Designing a minibinder for a putative Shewanella DNA-binding protein

The target is a putative DNA-binding protein from Shewanella.

Target sequence: MKITQVSATLMAALFSLSVYAGEVSSQSKAPHKKVNINQVQQLNVNINTSSIEQLVLLKGIGESKAKAIVEYRESNGKFMAIGDLSKVKGIGAKLVDKNRLFLSL

Starting binder sequence: SNPPDDELRRILEELIRAAARVAARHPGDDARRKLRIARRLLRRGDLELAAQAVPIFFLHFAD

Structure prediction before any mutation:
Amino acid sequence: MKITQVSATLMAALFSLSVYAGEVSSQSKAPHKKVNINQVQQLNVNINTSSIEQLVLLKGIGESKAKAIVEYRESNGKFMAIGDLSKVKGIGAKLVDKNRLFLSL
Amino acid sequence: SNPPDDELRRILEELIRAAARVAARHPGDDARRKLRIARRLLRRGDLELAAQAVPIFFLHFAD
């Protein structure tokens, strides 16, 4: 027997968020804001362009590690591969793998 | 306020209440820190980043 009531509620809420954000995007042609479906549904954190506030969303990445990522790319240039994130002090390959679903260039 | 943003905020508030229950079951501080980040983003009105933070939280911690 699977416990699916909480999971189904969460999936329905996440789906509703995606559909709602799509409607907001269509409705929001005005200049004040662009909430498009890709931005709301996009789970990726770009290691070359993301701010510290985005980087801290990653599991095991706090402010110190997020700051180290930014300092590394400012000093050494853009990351050319996701695996290069492990060159940052305090970030090993296991931590990169835990987050690989969410990492992008 | 923008009405579509108000509805997104309400959805995110509801999801964050659910996230609080998930975080309460997790040992350690990482889930609570991520939840605190999501709450801060919502309070500031950064709805796009809050909408990114919440799904990432559930995919990391919900199971």

All structures and the effects of all edits are inferred from computed predictions, not measured.

1. Mutant I11W/Q52L is predicted to bind far more loosely than the current lead, the starting design. In the lead, binder Ile11 in helix 1 rests on target Leu17, while binder Gln52 in helix 3 hydrogen-bonds to the backbone of target Asn44. Tryptophan adds bulk and a leucine side chain cannot make that bond, so either edit could explain why the mutant has no reliable placement.

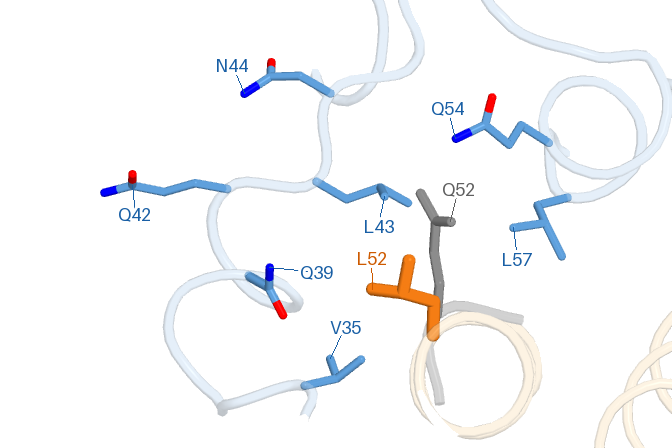
Q52L, with the old side chain gray, the new one orange, and target residues including Asn44, Gln54 and Leu57 blue. The close-ups each come from a single predicted structure, whose polar contacts are dashed; only those that persist from model to model count as bonds in the text.

2. When D30Q and I37V are applied, binding is expected to weaken greatly. In binder helix 2, Asp30 bonds to the backbone of target Gly60, and Ile37 lies against target Val56. The edits remove a charge and trim a hydrophobic contact, but the mutant's position is too uncertain to show which matters.

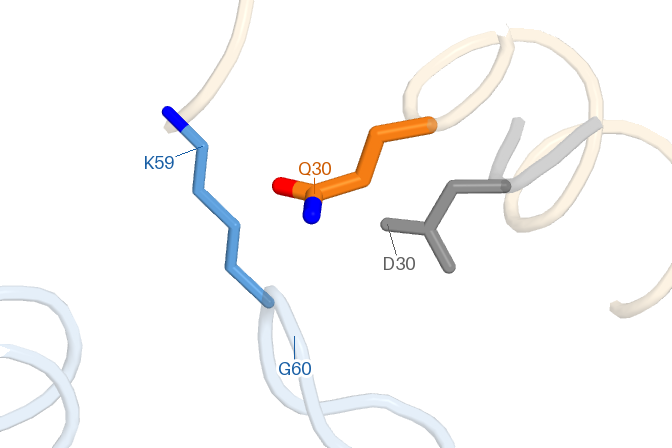
D30Q beside target Lys59 and Gly60.

3. When L59H and H60Q are introduced into helix 3, the modelled complex is weaker. The binder shifts, and its Gln60 keeps contact with target Lys59 and Asn99 but lacks the old histidine's bond to the Lys59 backbone and its contact with target Phe102. Binder His59 still meets Phe102 and adds target Leu101, though a polar ring may suit these hydrophobic neighbors less than leucine does.

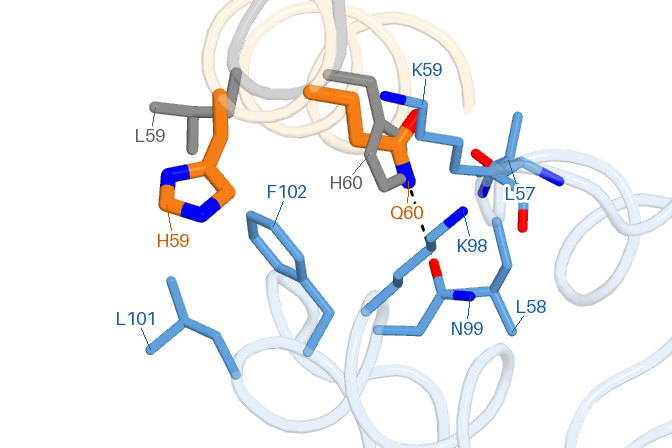
L59H and H60Q near target Lys59, Asn99, Leu101 and Phe102.

4. The predicted affinity of the E48A/H60Q mutant, set against the current lead, comes out ahead. Binder position 48 in helix 3 has no lasting target contact before or after. The binder shifts so that its Leu59 reaches target Leu43, while its Gln60 touches target Lys59 and Phe102 and bonds to Asn99. Since mutant 3 shares H60Q, keeping leucine or removing the glutamate probably makes the difference. Both edits are carried forward.

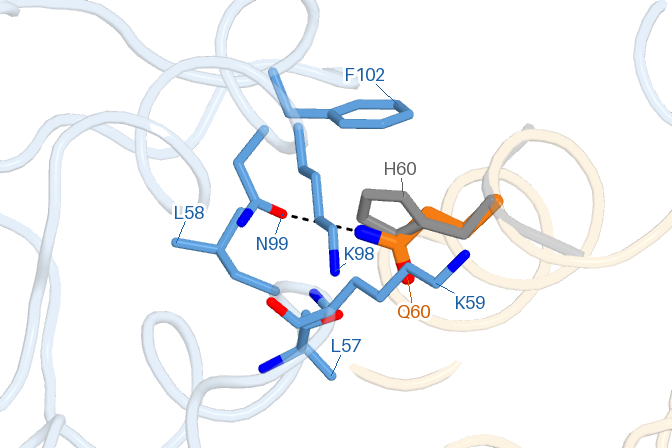
H60Q among target Lys59, Asn99 and Phe102.

5. Mutant R21F/Q52N is predicted to be a much looser binder than the current lead. Binder Arg21 in helix 1 has no regular target partner, whereas binder Gln52 bonds to target Gln54 and the backbones of target Gln42 and Asn44. Asparagine is one carbon shorter and may not reach them, although no dependable pose emerges to confirm this.

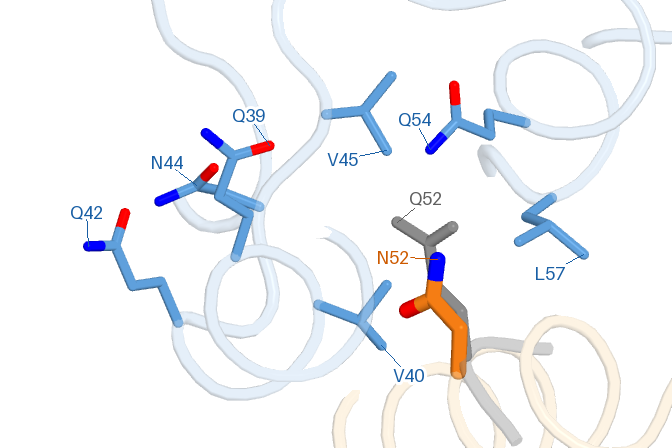
Q52N near target Gln42, Asn44, Gln54 and Leu57.

6. With L41Y and Q52N applied, the hold on the target is expected to weaken sharply. Binder Tyr41 in helix 2 gains a bond to the backbone of target Glu53, but binder Asn52 loses the glutamine's hydrogen bonds and only grazes target Val40 and Leu57. Binder Leu59 also leaves target Leu43. Suspicion falls on Q52N, which mutant 5 shares.

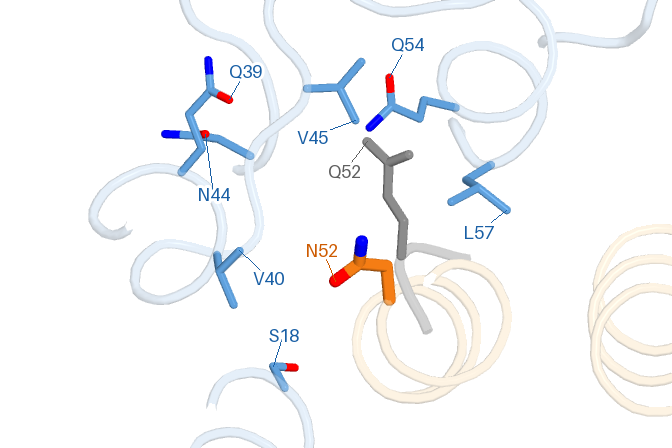
Q52N with target Val40, Asn44, Gln54 and Leu57.

7. When D30E and F58E are introduced, the computed complex is far weaker. In the current lead, binder Asp30 bonds to target Gly60, and binder Phe58 in helix 3 leans on target Leu10. The mutant cannot be placed reliably. A carboxylate beside leucine is a plausible cost, but the edits are not separated here.

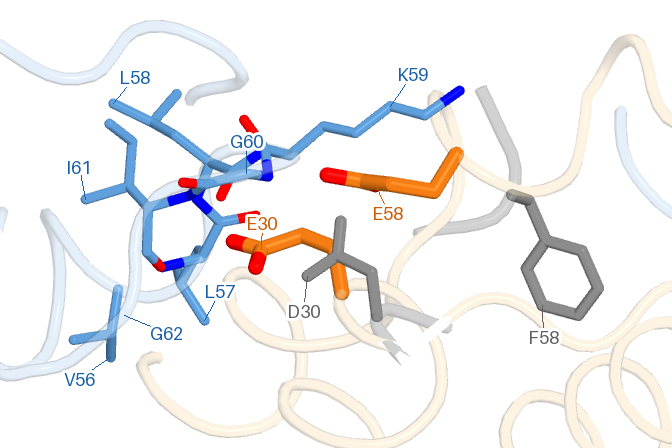
D30E and F58E laid onto the earlier design's pose, with target Val56 through Gly62.

8. In predicted affinity, the R44K/A48M mutant falls behind the current lead. Binder Arg44 in helix 2 forms a salt bridge with target Glu53, which lysine scarcely reaches, and binder Met48 merely brushes target Ala21. The charge is unchanged, so arginine's length and broad hydrogen-bonding tip may be what this site needs.

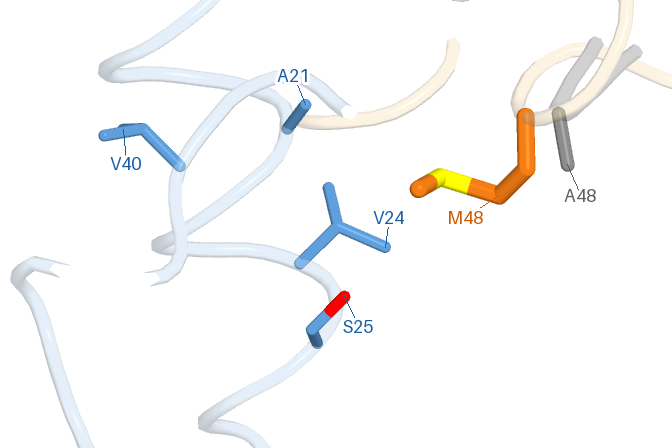
A48M near target Ala21, Val24 and Val40.

9. Mutant F58V/L59Y is modelled as binding much more loosely than the current lead. Binder Val58 retains target Leu10 and adds Leu14. Binder Tyr59 trades target Leu43 for Leu101 while staying on Phe102, and binder Gln60 loses Phe102. Despite some new packing elsewhere, a smaller residue followed by a larger, more polar one seems to fit this hydrophobic surface poorly.

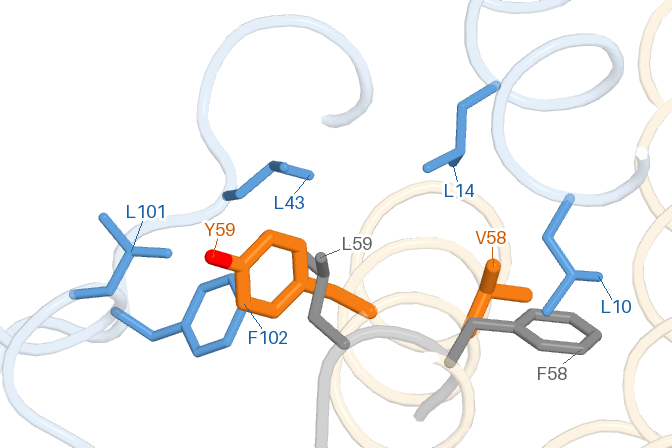
F58V and L59Y with target Leu10, Leu14, Leu43, Leu101 and Phe102.

10. When I37L and F58V are applied, binding is predicted to weaken greatly. No trustworthy pose shows what becomes of binder Ile37's contact with target Val56, or binder Phe58's with target Leu10. Both mutants containing F58V fare badly, suggesting that the aromatic ring matters, though altered branching at binder position 37 could also hurt.

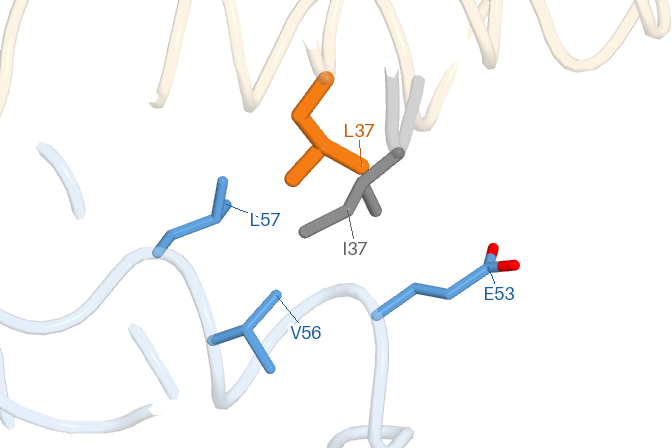
I37L beside target Glu53, Val56 and Leu57.

11. When D5L and I11V are introduced into helix 1, the modelled complex is about as tight as before. Neither position steadily touches the target in the current lead. Binder Leu5 now meets target Ala21 and binder Val11 meets target Leu14, but binder Leu15 leaves target Ala13. These changes may cancel, and the edits are not kept.

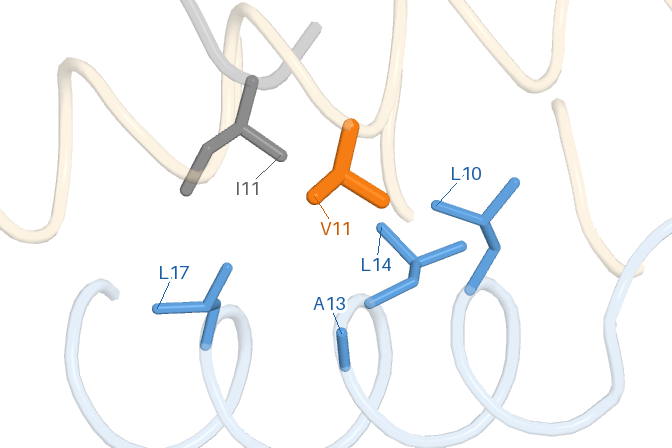
I11V near target Leu10, Ala13, Leu14 and Leu17.

12. The computed affinity of the P4S/A48S mutant comes out roughly even with the current lead, which stays. Binder Pro4 in helix 1 rests on target Tyr20, whereas serine only skims it, and binder position 48 still has no stable partner. The proline contact therefore appears to contribute little.

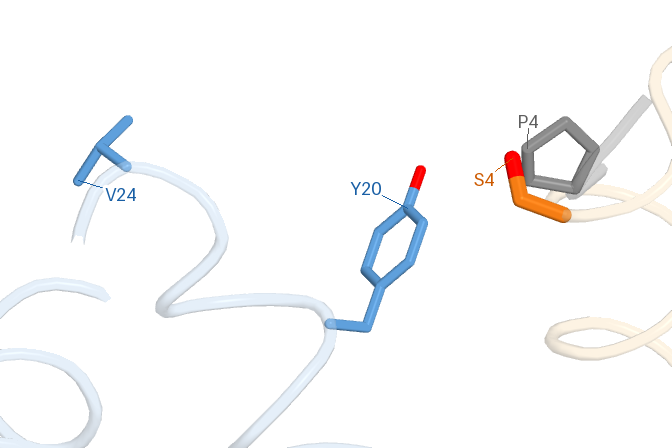
P4S beside target Tyr20 and Val24.

13. Mutant K34F/I56S is predicted to bind far more loosely than the current lead. Binder Lys34 in helix 2 bonds to the backbones of target Val56, Leu58 and Ile61, as suits an ammonium group among carbonyl oxygens. Binder Ile56 in helix 3 nestles against target Leu43 and Phe102. Phenylalanine cannot supply those bonds and serine offers little hydrophobic surface, so either could account for the lack of a settled pose.

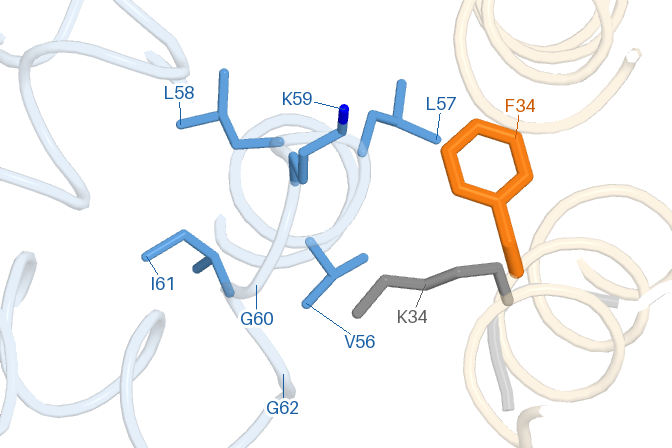
K34F with target Val56, Leu58, Ile61 and their neighbors.

14. With Q52N and P55A applied, the interaction is expected to weaken severely. Binder Pro55 in helix 3 sits against target Leu14 and Leu43, a turn from the hydrogen bonds of binder Gln52. Shortening both side chains may undo adjoining polar and hydrophobic contacts, but the mutant's placement is uncertain.

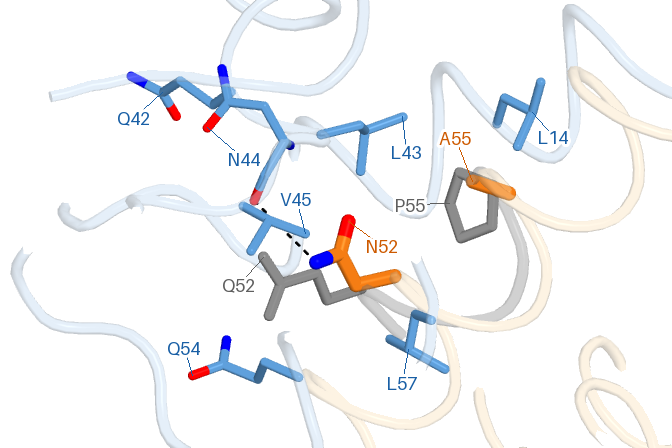
Q52N and P55A near target Leu14, Leu43, Asn44 and Gln54.

15. When A48V and Q52M are introduced, the predicted complex is much weaker, with no well-defined arrangement. Methionine roughly matches binder Gln52 in length but lacks the amide that bonds to target Gln42, Asn44 and Gln54. Because binder Ala48 has no steady contact to lose, the missing amide is the likelier cause.

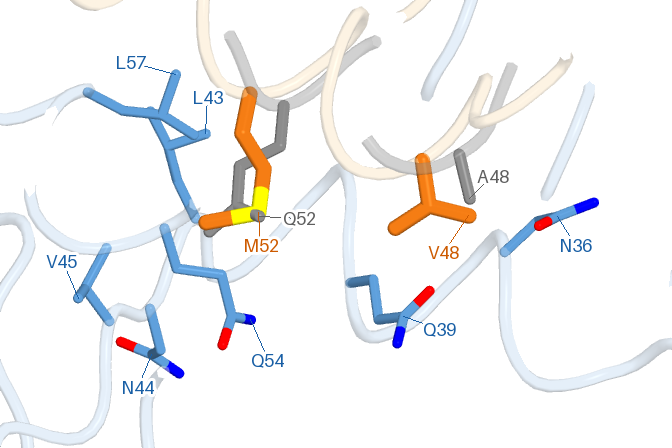
A48V and Q52M near target Gln39, Asn44, Gln54 and Leu57.

16. Set against the current lead, the E13R/L41Y mutant comes out ahead in predicted affinity. Binder position 13 in helix 1 makes no consistent target contact with either residue. Unlike leucine, binder Tyr41 lies against target Glu53 and bonds to its backbone. Binder Ile56 gains target Leu57, and binder Gln60 swaps its bond to target Asn99 for one to the Leu57 backbone. The contacts point to tyrosine, further implicating Q52N in mutant 6, although the charge reversal may help too. Both edits are carried forward.

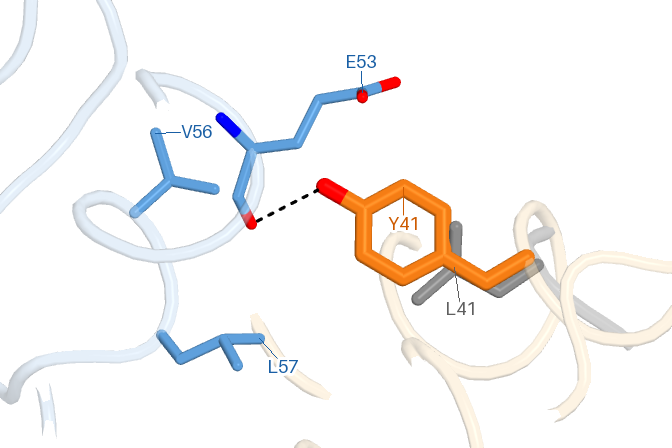
L41Y beside target Glu53, Val56 and Leu57.

17. Mutant D30E/A51Q is predicted to bind more tightly than the current lead. The longer binder Glu30 keeps the bond to the target Gly60 backbone and lies along target Lys59, whose charge complements it. Binder Gln51 in helix 3 reaches target Leu17, which alanine does not. The binder shifts, and its Lys34 stops packing against target Leu57. Either edit may supply the gain, and F58E now looks the likelier problem in mutant 7. Both edits are carried forward.

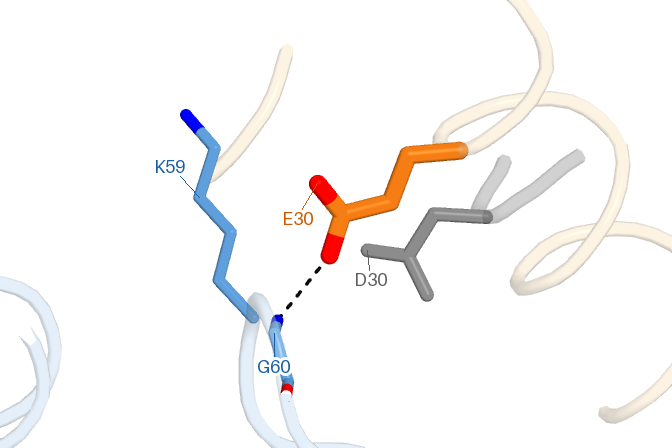
D30E beside target Lys59 and Gly60.

18. When L8Q and Q52N are applied, binding is expected to weaken greatly. Binder Leu8 in helix 1 rests on target Tyr20, while its polar replacement only grazes target Leu17. Binder Asn52 stays on target Leu57 and bonds to the target Gln42 backbone, but loses the bonds to target Asn44 and Gln54. Extra packing by binder Leu12 and Pro55 apparently cannot compensate.

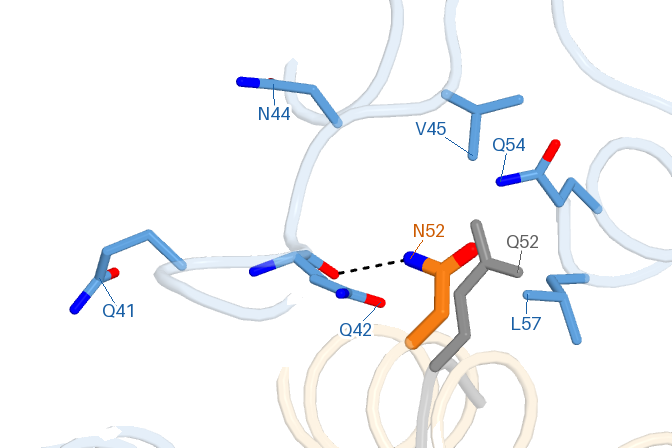
Q52N among target Gln42, Asn44, Gln54 and Leu57.

19. When Y41H and Q60F are introduced, the modelled complex is weaker. Binder His41 still touches target Glu53, and binder Phe60 meets target Leu58, Lys59 and Phe102, but the bonds to the target Glu53 and Leu57 backbones disappear. The binder shifts and its Arg44 loses the salt bridge. Packing alone seems a poor substitute for these polar contacts, and the current lead stays.

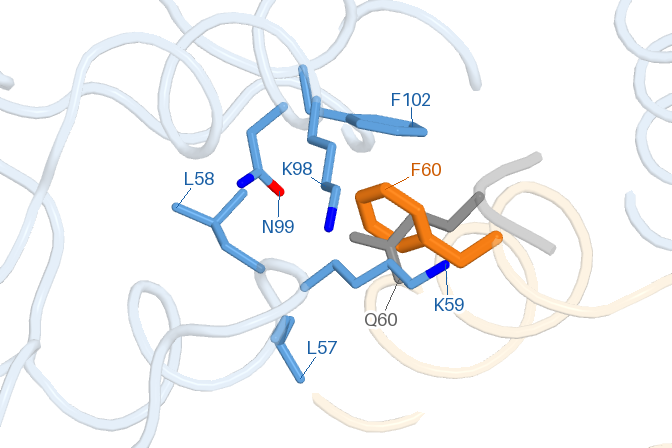
Q60F near target Leu57, Leu58, Lys59 and Phe102.

The best design overall is mutant 17, which carries E13R, D30E, L41Y, E48A, A51Q and H60Q. It is predicted to bind far better than the starting design, and its interface is modelled with confidence.

Final binder sequence: SNPPDDELRRILRELIRAAARVAARHPGDEARRKLRIARRYLRRGDLALAQQAVPIFFLQFAD

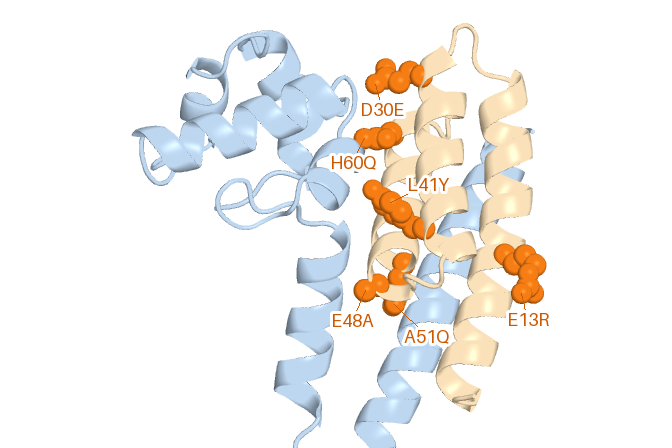
The final complex, with the target pale blue, the binder pale orange, and side chains that differ from the start as orange spheres.

The predictions favor a binder whose helix 2 offers polar groups to the target's backbone. Binder Lys34 bonds to target Val56, Leu58 and Ile61, an acidic residue at binder position 30 engages target Gly60, and binder Tyr41 bonds to target Glu53, whose charge pairs with binder Arg44.

On binder helix 3, they favor glutamine at 52 for target Asn44 and Gln54, glutamine at 60 for the target Leu57 backbone, and enough reach at 51 to meet target Leu17. Binder Pro55, Ile56 and Leu59 supply hydrophobic cover for the patch formed by target Leu43, Leu57 and Phe102, while binder Leu8 and Phe58 lie against the target's N-terminal helix. Binder positions 4 and 5 appear more forgiving.

Because the edits come in pairs, each preference is an inference. The most consistent warning is against replacing binder Gln52, since every mutant that does so is predicted to bind far worse. The predictions also argue against shrinking or charging binder Phe58, putting polar rings at binder position 59, shortening binder Arg44, and trading hydrogen bonds to the target's backbone for hydrophobic bulk.